User: The target is a bacterial CBS domain-containing protein: MEIGEIVELVMEREVPTVSEACSLEAVMNTMHSFQHSRLVYVVNEKKELTGTISLDMLVRHILPHKFEPRIHPRRLLGMVTHETARDIMLKKPVTATEDEDVELVLKRMIDANVKEIAILNSKRKVITDLTMLDLLKSLPDL

The starting nanobody, numbered sequentially along its chain, is: EVQLVESGGGLVQAGGSLRLSCVASGITVEESYLAWYRQPPGNERDWVATIHKDRTKYADSVKGRFTVSRDNAKNTLYLQMNSLEPEDTATYYCWDKFNLIWGQGTLVTVSS

This is the structural model for those sequences.
Amino acid sequence: MEIGEIVELVMEREVPTVSEACSLEAVMNTMHSFQHSRLVYVVNEKKELTGTISLDMLVRHILPHKFEPRIHPRRLLGMVTHETARDIMLKKPVTATEDEDVELVLKRMIDANVKEIAILNSKRKVITDLTMLDLLKSLPDL
Amino acid sequence: EVQLVESGGGLVQAGGSLRLSCVASGITVEESYLAWYRQPPGNERDWVATIHKDRTKYADSVKGRFTVSRDNAKNTLYLQMNSLEPEDTATYYCWDKFNLIWGQGTLVTVSS
Repeated sequence: MEIGEIVELVMEREVPTVSEACSLEAVMNTMHSFQHSRLVYVVNEKKELTGTISLDMLVRHILPHKFEPRIHPRRLLGMVTHETARDIMLKKPVTATEDEDVELVLKRMIDANVKEIAILNSKRKVITDLTMLDLLKSLPDL
Repeated sequence: EVQLVESGGGLVQAGGSLRLSCVASGITVEESYLAWYRQPPGNERDWVATIHKDRTKYADSVKGRFTVSRDNAKNTLYLQMNSLEPEDTATYYCWDKFNLIWGQGTLVTVSS
């Protein structure tokens, strides 16, 4: 079974996406807008996938700045004004293509400890995201 | 610059039909990942239909009533809506997933 078969079965959905140049505040706002998203996909000016940011990566990056006693928490993200999504992103995100085998992609996700994966076309444009559950539901009975 | 312009919305009686158009520029609809979404008054935007390559898929609520298609020569995406119900009342948007761009929308009102 190939990933492309699953892509046809899942409901169409928006993928949480930011530009490389966006601020960390914009990253957090994007995560908030996709209520269940734990991952934000980072794209360059050509809309090609170049990285990912997880919530735990964002929190770990911000925590030293947020716990400075003299900085108000509401404005802390604005004070990281020189950092962008590109500066903090994982630059080799785990991805797959439609012609890959589902079981091999599941193994890749397990080995990388990721629960979501971007499916790309040949130009690195995001076709959709898929969860491990999306892949598990597609597997035939053994 | 990528631009999507929807048209064809209007007022229609329940059970009627309507065809929406989305004229694209800056992209080739044949090579794109295109979808229709709709936003009912006071509600969030919902997926309606998708076309990519020769593949189409539909939300359960419209399957069998709506048909997405494209005309590559006119660089235009279509949504044929049949057996319309008042619940289909919404602003309809076309969307290019690869370029992350929305059209401005066209209003469809279905009266009972």

Advisor: All structures and binding outcomes here are computational predictions, and none has been measured.

User: What happens in the first round, with K97->E and F98->V in the nanobody's CDR3?

Advisor: Computed binding goes down sharply. K97 forms a salt bridge with target E12, hydrogen-bonds to the backbone of R13 and I127, and packs against I127. F98 lies against target K125, V126 and I127. The variant has no reliable pose. Charge repulsion and a smaller hydrophobic surface could both contribute, so the original pair stays.

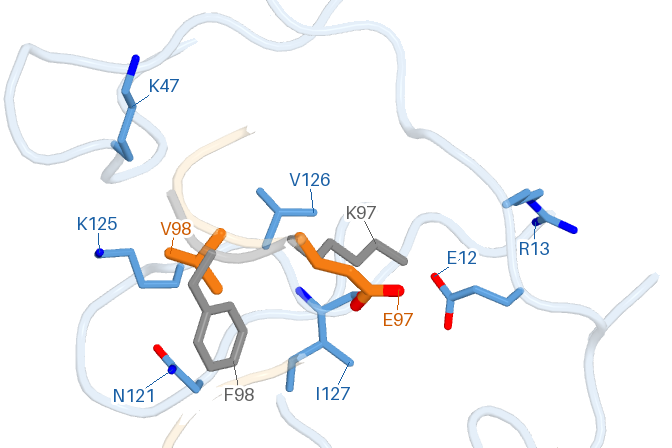
K97->E and F98->V overlaid on the earlier pose near target E12 and I127, with old side chains gray, new ones orange and target residues blue. Dashes in these pictures mark polar contacts in a single prediction; only those that persist from model to model count as bonds in the text.

User: What about T50->Y with K57->M in CDR2?

Advisor: This is expected to be a much weaker binder. T50 hydrogen-bonds to target E12, while K57 pairs with the same glutamate, rests on E8 and hydrogen-bonds to the backbone of V7 and V10. The variant cannot be placed confidently. Added bulk or lost charge might be responsible.

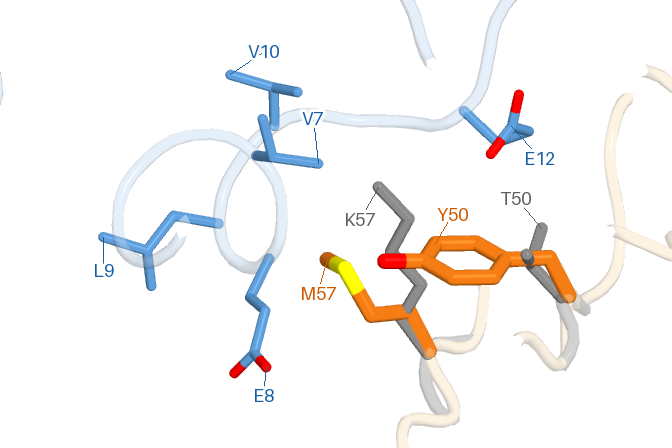
T50->Y and K57->M overlaid on the earlier pose near target V7, V10 and E12.

User: And Y33->F in CDR1?

Advisor: Predicted binding is reduced. Y33 packs against target E12 and I127 and hydrogen-bonds to E12. Phenylalanine keeps the ring without its hydroxyl, perhaps a poor match beside a carboxylate, but its pose is too uncertain to tell.

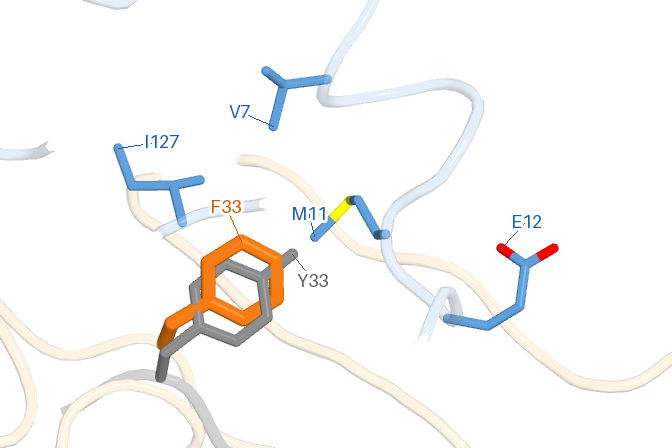
Y33->F with target M11, E12 and I127.

User: How does K57->N fare alone?

Advisor: It is expected to hurt. No dependable pose emerges, but asparagine is short and neutral, so it probably cannot reach both target E12 and the nearby backbone as lysine does.

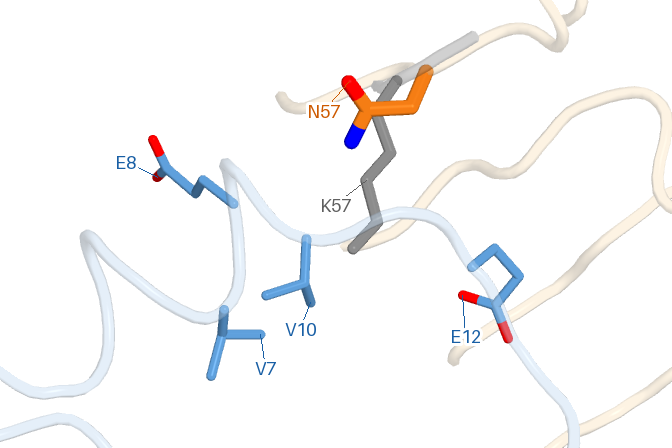
K57->N with target V7, V10 and E12.

User: What if H52->Y in CDR2 comes with F98->D?

Advisor: Computed binding falls steeply. H52 only grazes target E98, whereas F98 covers the K125 to I127 stretch, where aspartate would offer little hydrophobic surface. That is a plausible cause, but the pose is unresolved and the two effects cannot be separated. The starting design remains ahead.

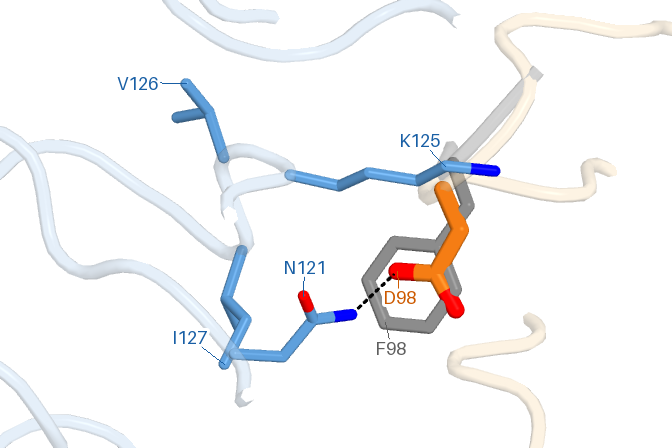
F98->D with target N121, K125, V126 and I127.

User: What does N99->D do in CDR3?

Advisor: Predicted binding is improved. N99 merely brushes target K47 and K125, while D99 forms a salt bridge with K125. The nanobody's L100 also gains contact with K47. A negative charge of similar size seems to suit this lysine-bearing patch, and the variant becomes the best design so far.

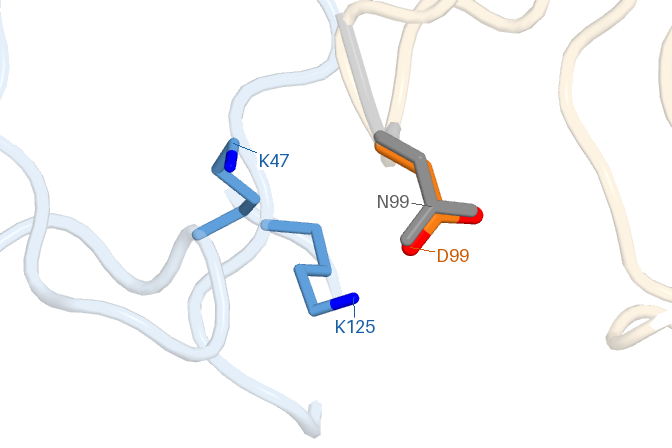
N99->D with target K47 and K125.

User: With D99 in place, what about F98->Y?

Advisor: The result is expected to be a weaker binder. Tyrosine still packs on target K125 and I127 but trades V126 for N121, and the nanobody's L100 loses K47. The hydroxyl may nudge the ring from its preferred seat, so F98 is retained.

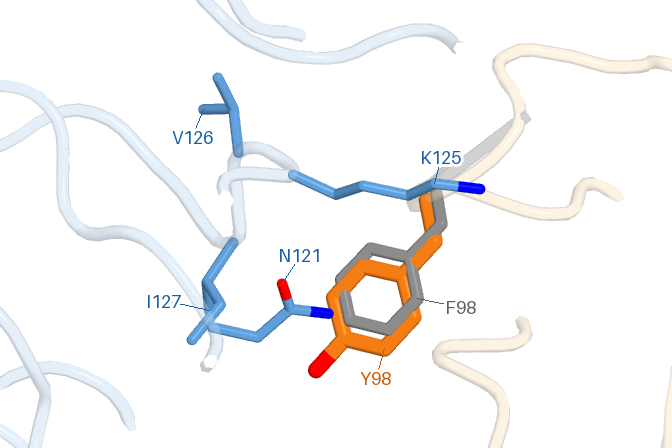
F98->Y with target N121, K125, V126 and I127.

User: How about K57->H?

Advisor: Predicted binding is greatly reduced, and the placement becomes uncertain. Histidine is shorter, stiffer and mostly neutral, so it probably cannot replace lysine's salt bridge to target E12 and its backbone hydrogen bonds.

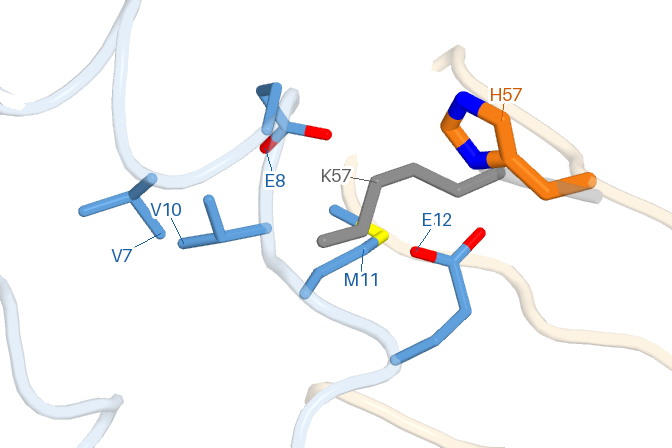
K57->H with target V7, V10 and E12.

User: What comes of F98->V with L100->P, both in CDR3?

Advisor: Computed binding goes down. Of the target residues F98 covers, valine keeps only K125, and proline gives up leucine's contacts with T17 and K47. The pose shifts: the nanobody's Y33 leaves target E12 for V7 and M11, while T50 gains M11 and W47 loses it. Either the smaller side chain or proline's backbone constraint could drive this.

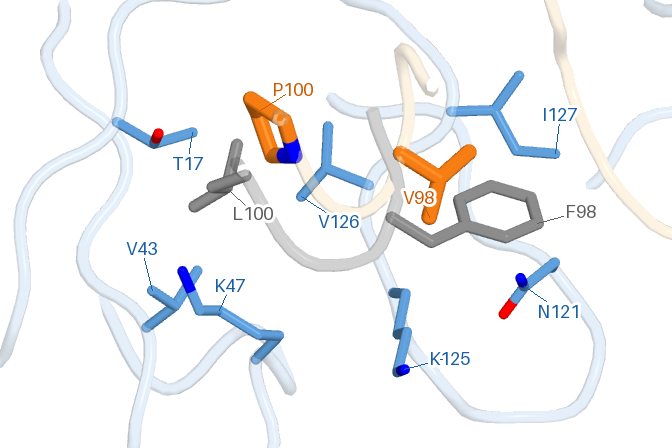
F98->V and L100->P with target T17, K47, K125 and I127.

User: And D99->V?

Advisor: That substitution is expected to hurt. The salt bridge with target K125 disappears, valine finds no lasting contact, and the nanobody adopts a different pose. This supports the inference that the negative charge is useful, and D99 stays.

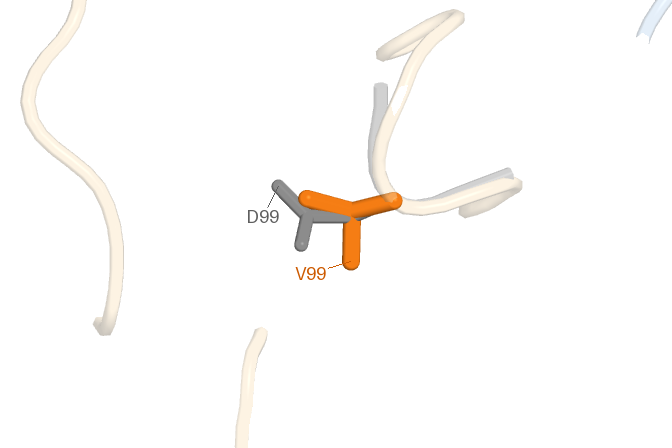
D99->V with the old binder overlaid on the new pose and no target residue close enough to draw.

User: What about R55->K with T56->S in CDR2?

Advisor: Predicted binding is essentially unchanged. R55 forms salt bridges with target E8 and E98, while lysine keeps only its packing and charge pairing with E8. Neither residue at 56 touches the target consistently, and the nanobody's L100 loses K47. Those lost contacts appear dispensable here, but the pair is not carried forward.

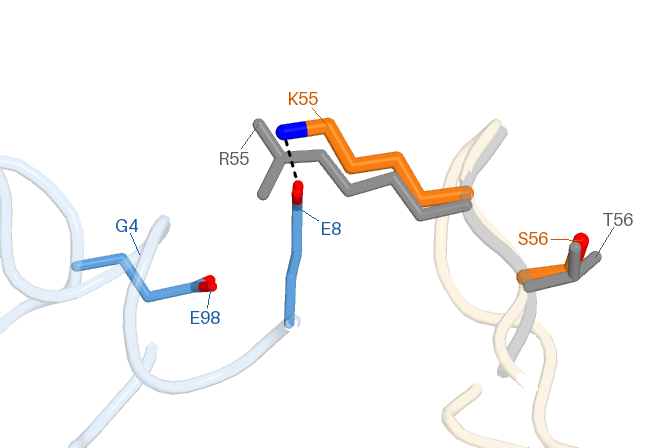
R55->K and T56->S with target G4, E8 and E98.

User: What happens with K97->R?

Advisor: Computed binding drops a long way, leaving no trustworthy pose. Arginine keeps the positive charge, so charge alone seems insufficient. Its broad guanidinium group may not fit where lysine's compact amine meets target E12 and the backbone of R13 and I127.

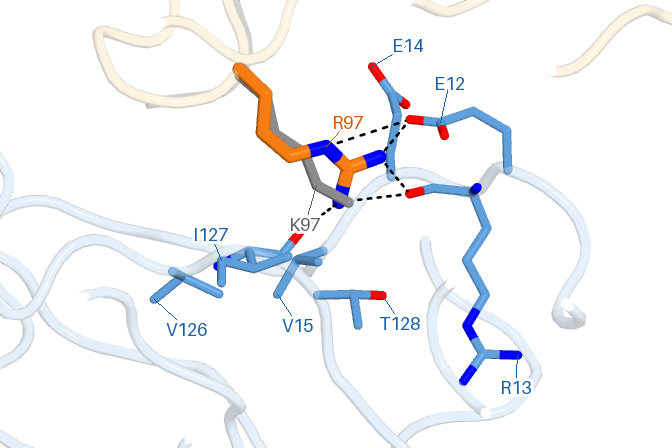
K97->R with target E12, R13 and I127.

User: How does H52->Y do when paired with T56->I?

Advisor: Together they are expected to help. Where H52 hardly reaches target E98, Y52 hydrogen-bonds to N121 and packs on I127. Position 56 still has no steady contact, and the nanobody loses K53's salt bridge with E98 and L100's contact with K47. Tyrosine's reach is the likelier explanation, though it is not isolated. Both substitutions enter the best design so far.

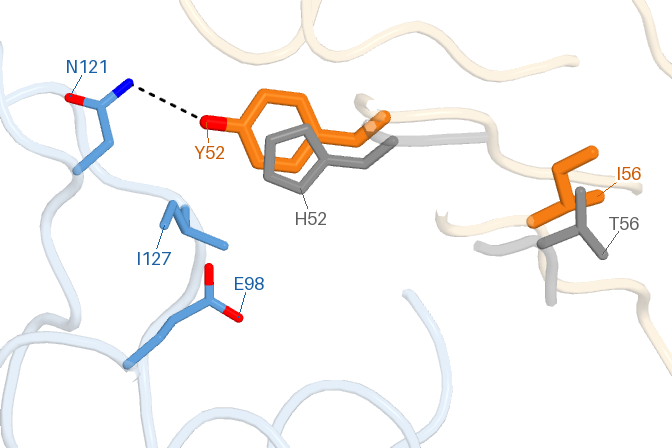
H52->Y and T56->I with target E98, N121 and I127.

User: From there, what does K97->Y do?

Advisor: It is expected to give a far weaker binder, with no credible pose. A bulky, neutral ring cannot form lysine's salt bridge to target E12 and probably disrupts the hydrogen bonds to the R13 and I127 backbone.

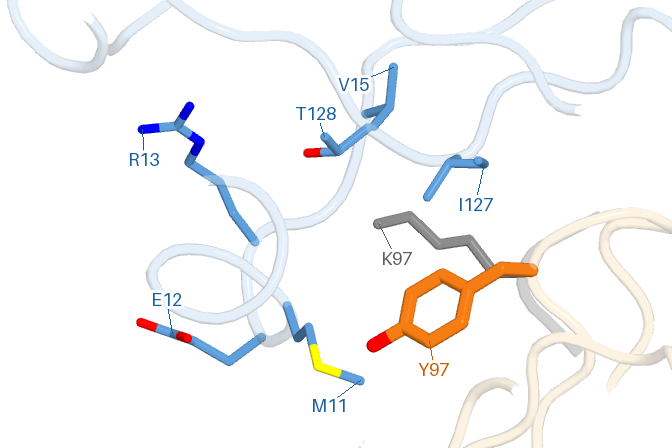
K97->Y with target E12, R13 and I127.

User: And Y52->G?

Advisor: Predicted binding is heavily reduced, and the pose is unclear. Glycine has no side chain to bond with target N121 or cover I127, and it may loosen CDR2. This suggests that the side chain at 52 matters, so Y52 stays.

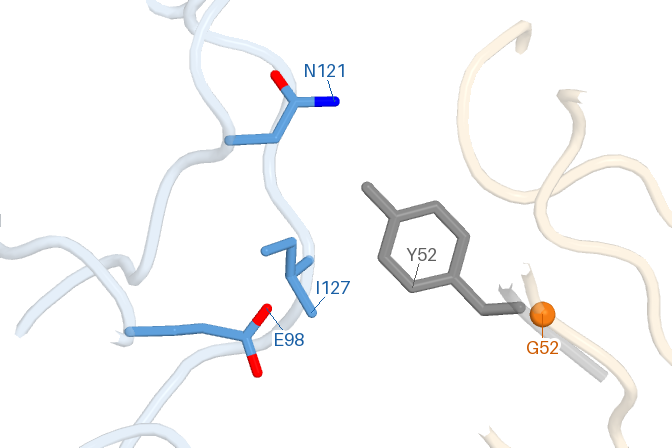
Y52->G with target E98, N121 and I127.

User: What about Y33->M?

Advisor: Computed binding goes up substantially. Methionine gives up tyrosine's contacts with target E12, keeps I127 and adds M11. The nanobody's T50 switches from E12 to packing on M11 and bonding to its backbone, and framework Y37 gains a hydrogen bond to target E14. K57 loses its bonds to the V7 and V10 backbone.

A flexible hydrophobic chain may settle between target M11 and I127 better than a rigid ring. Y33's hydrogen bond is evidently not essential, so losing it may not fully explain the Y33->F result, which also comes from an earlier design. This is now the best design so far.

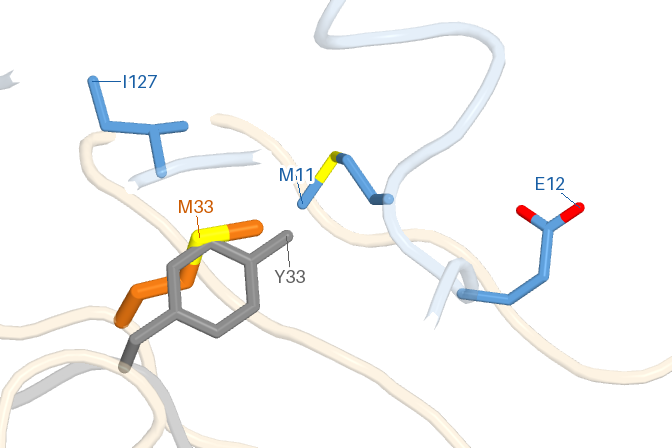
Y33->M with target M11, E12 and I127.

User: What does K57->F do on that design?

Advisor: It is expected to hurt considerably. K57 now hydrogen-bonds to the backbone of target L9, packs on M11 and E12, and keeps its E12 salt bridge. Phenylalanine only packs against E8 and M11. The nanobody's W47 gains M11, but the hydrogen bonds from Y37 to E14, T50 to M11 and Y52 to its current partner E98 vanish. Packing apparently cannot replace lysine's polar anchoring.

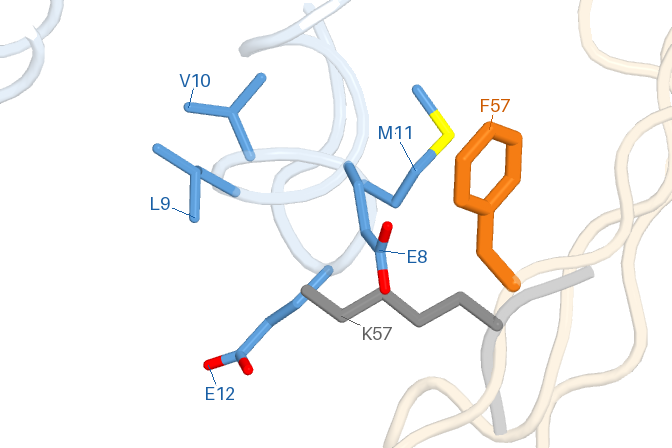
K57->F with target E8, L9, M11 and E12.

User: Which design is best overall, and what does this target want?

Advisor: The design carrying Y33->M, H52->Y, T56->I and N99->D has a confidently modelled interface and is expected to be a much stronger binder than the start: EVQLVESGGGLVQAGGSLRLSCVASGITVEESMLAWYRQPPGNERDWVATIYKDRIKYADSVKGRFTVSRDNAKNTLYLQMNSLEPEDTATYYCWDKFDLIWGQGTLVTVSS

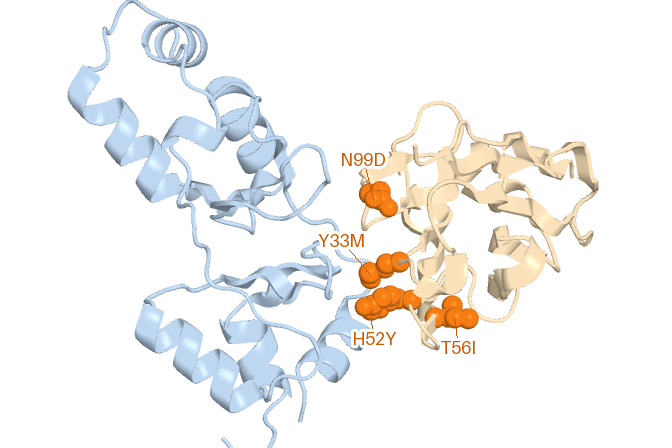
The final complex, with the target pale blue, the binder pale orange and side chains that differ from the start as orange spheres.

The predictions favor lysines at nanobody positions 57 and 97. In the final model, K57 pairs with target E12 and bonds to the L9 backbone, while K97 bonds to the backbone of R13 and I127. Every variant replacing either has lower predicted binding, even with arginine at 97.

Around target I127, they favor hydrophobic cover: flexible M33, which also reaches M11; Y52, which also hydrogen-bonds to E98; and F98, which spans N121 and K125 to I127.

Complementary charges surround this core, with the nanobody's D99 facing target K125, and K53 and R55 facing E98. Nanobody Y37 and T50 add hydrogen bonds to target E14 and the M11 backbone, and L100 rests on T17. Position 55 appears to tolerate lysine, and 56 has no demonstrated role of its own.

The predictions argue against replacing either anchoring lysine, using phenylalanine at 33, stripping the side chain from 52, adding a hydroxyl to F98 or removing the charge at 99. Smaller residues at 98, tyrosine at 50 and proline at 100 also look unfavorable, though each appears only alongside another substitution.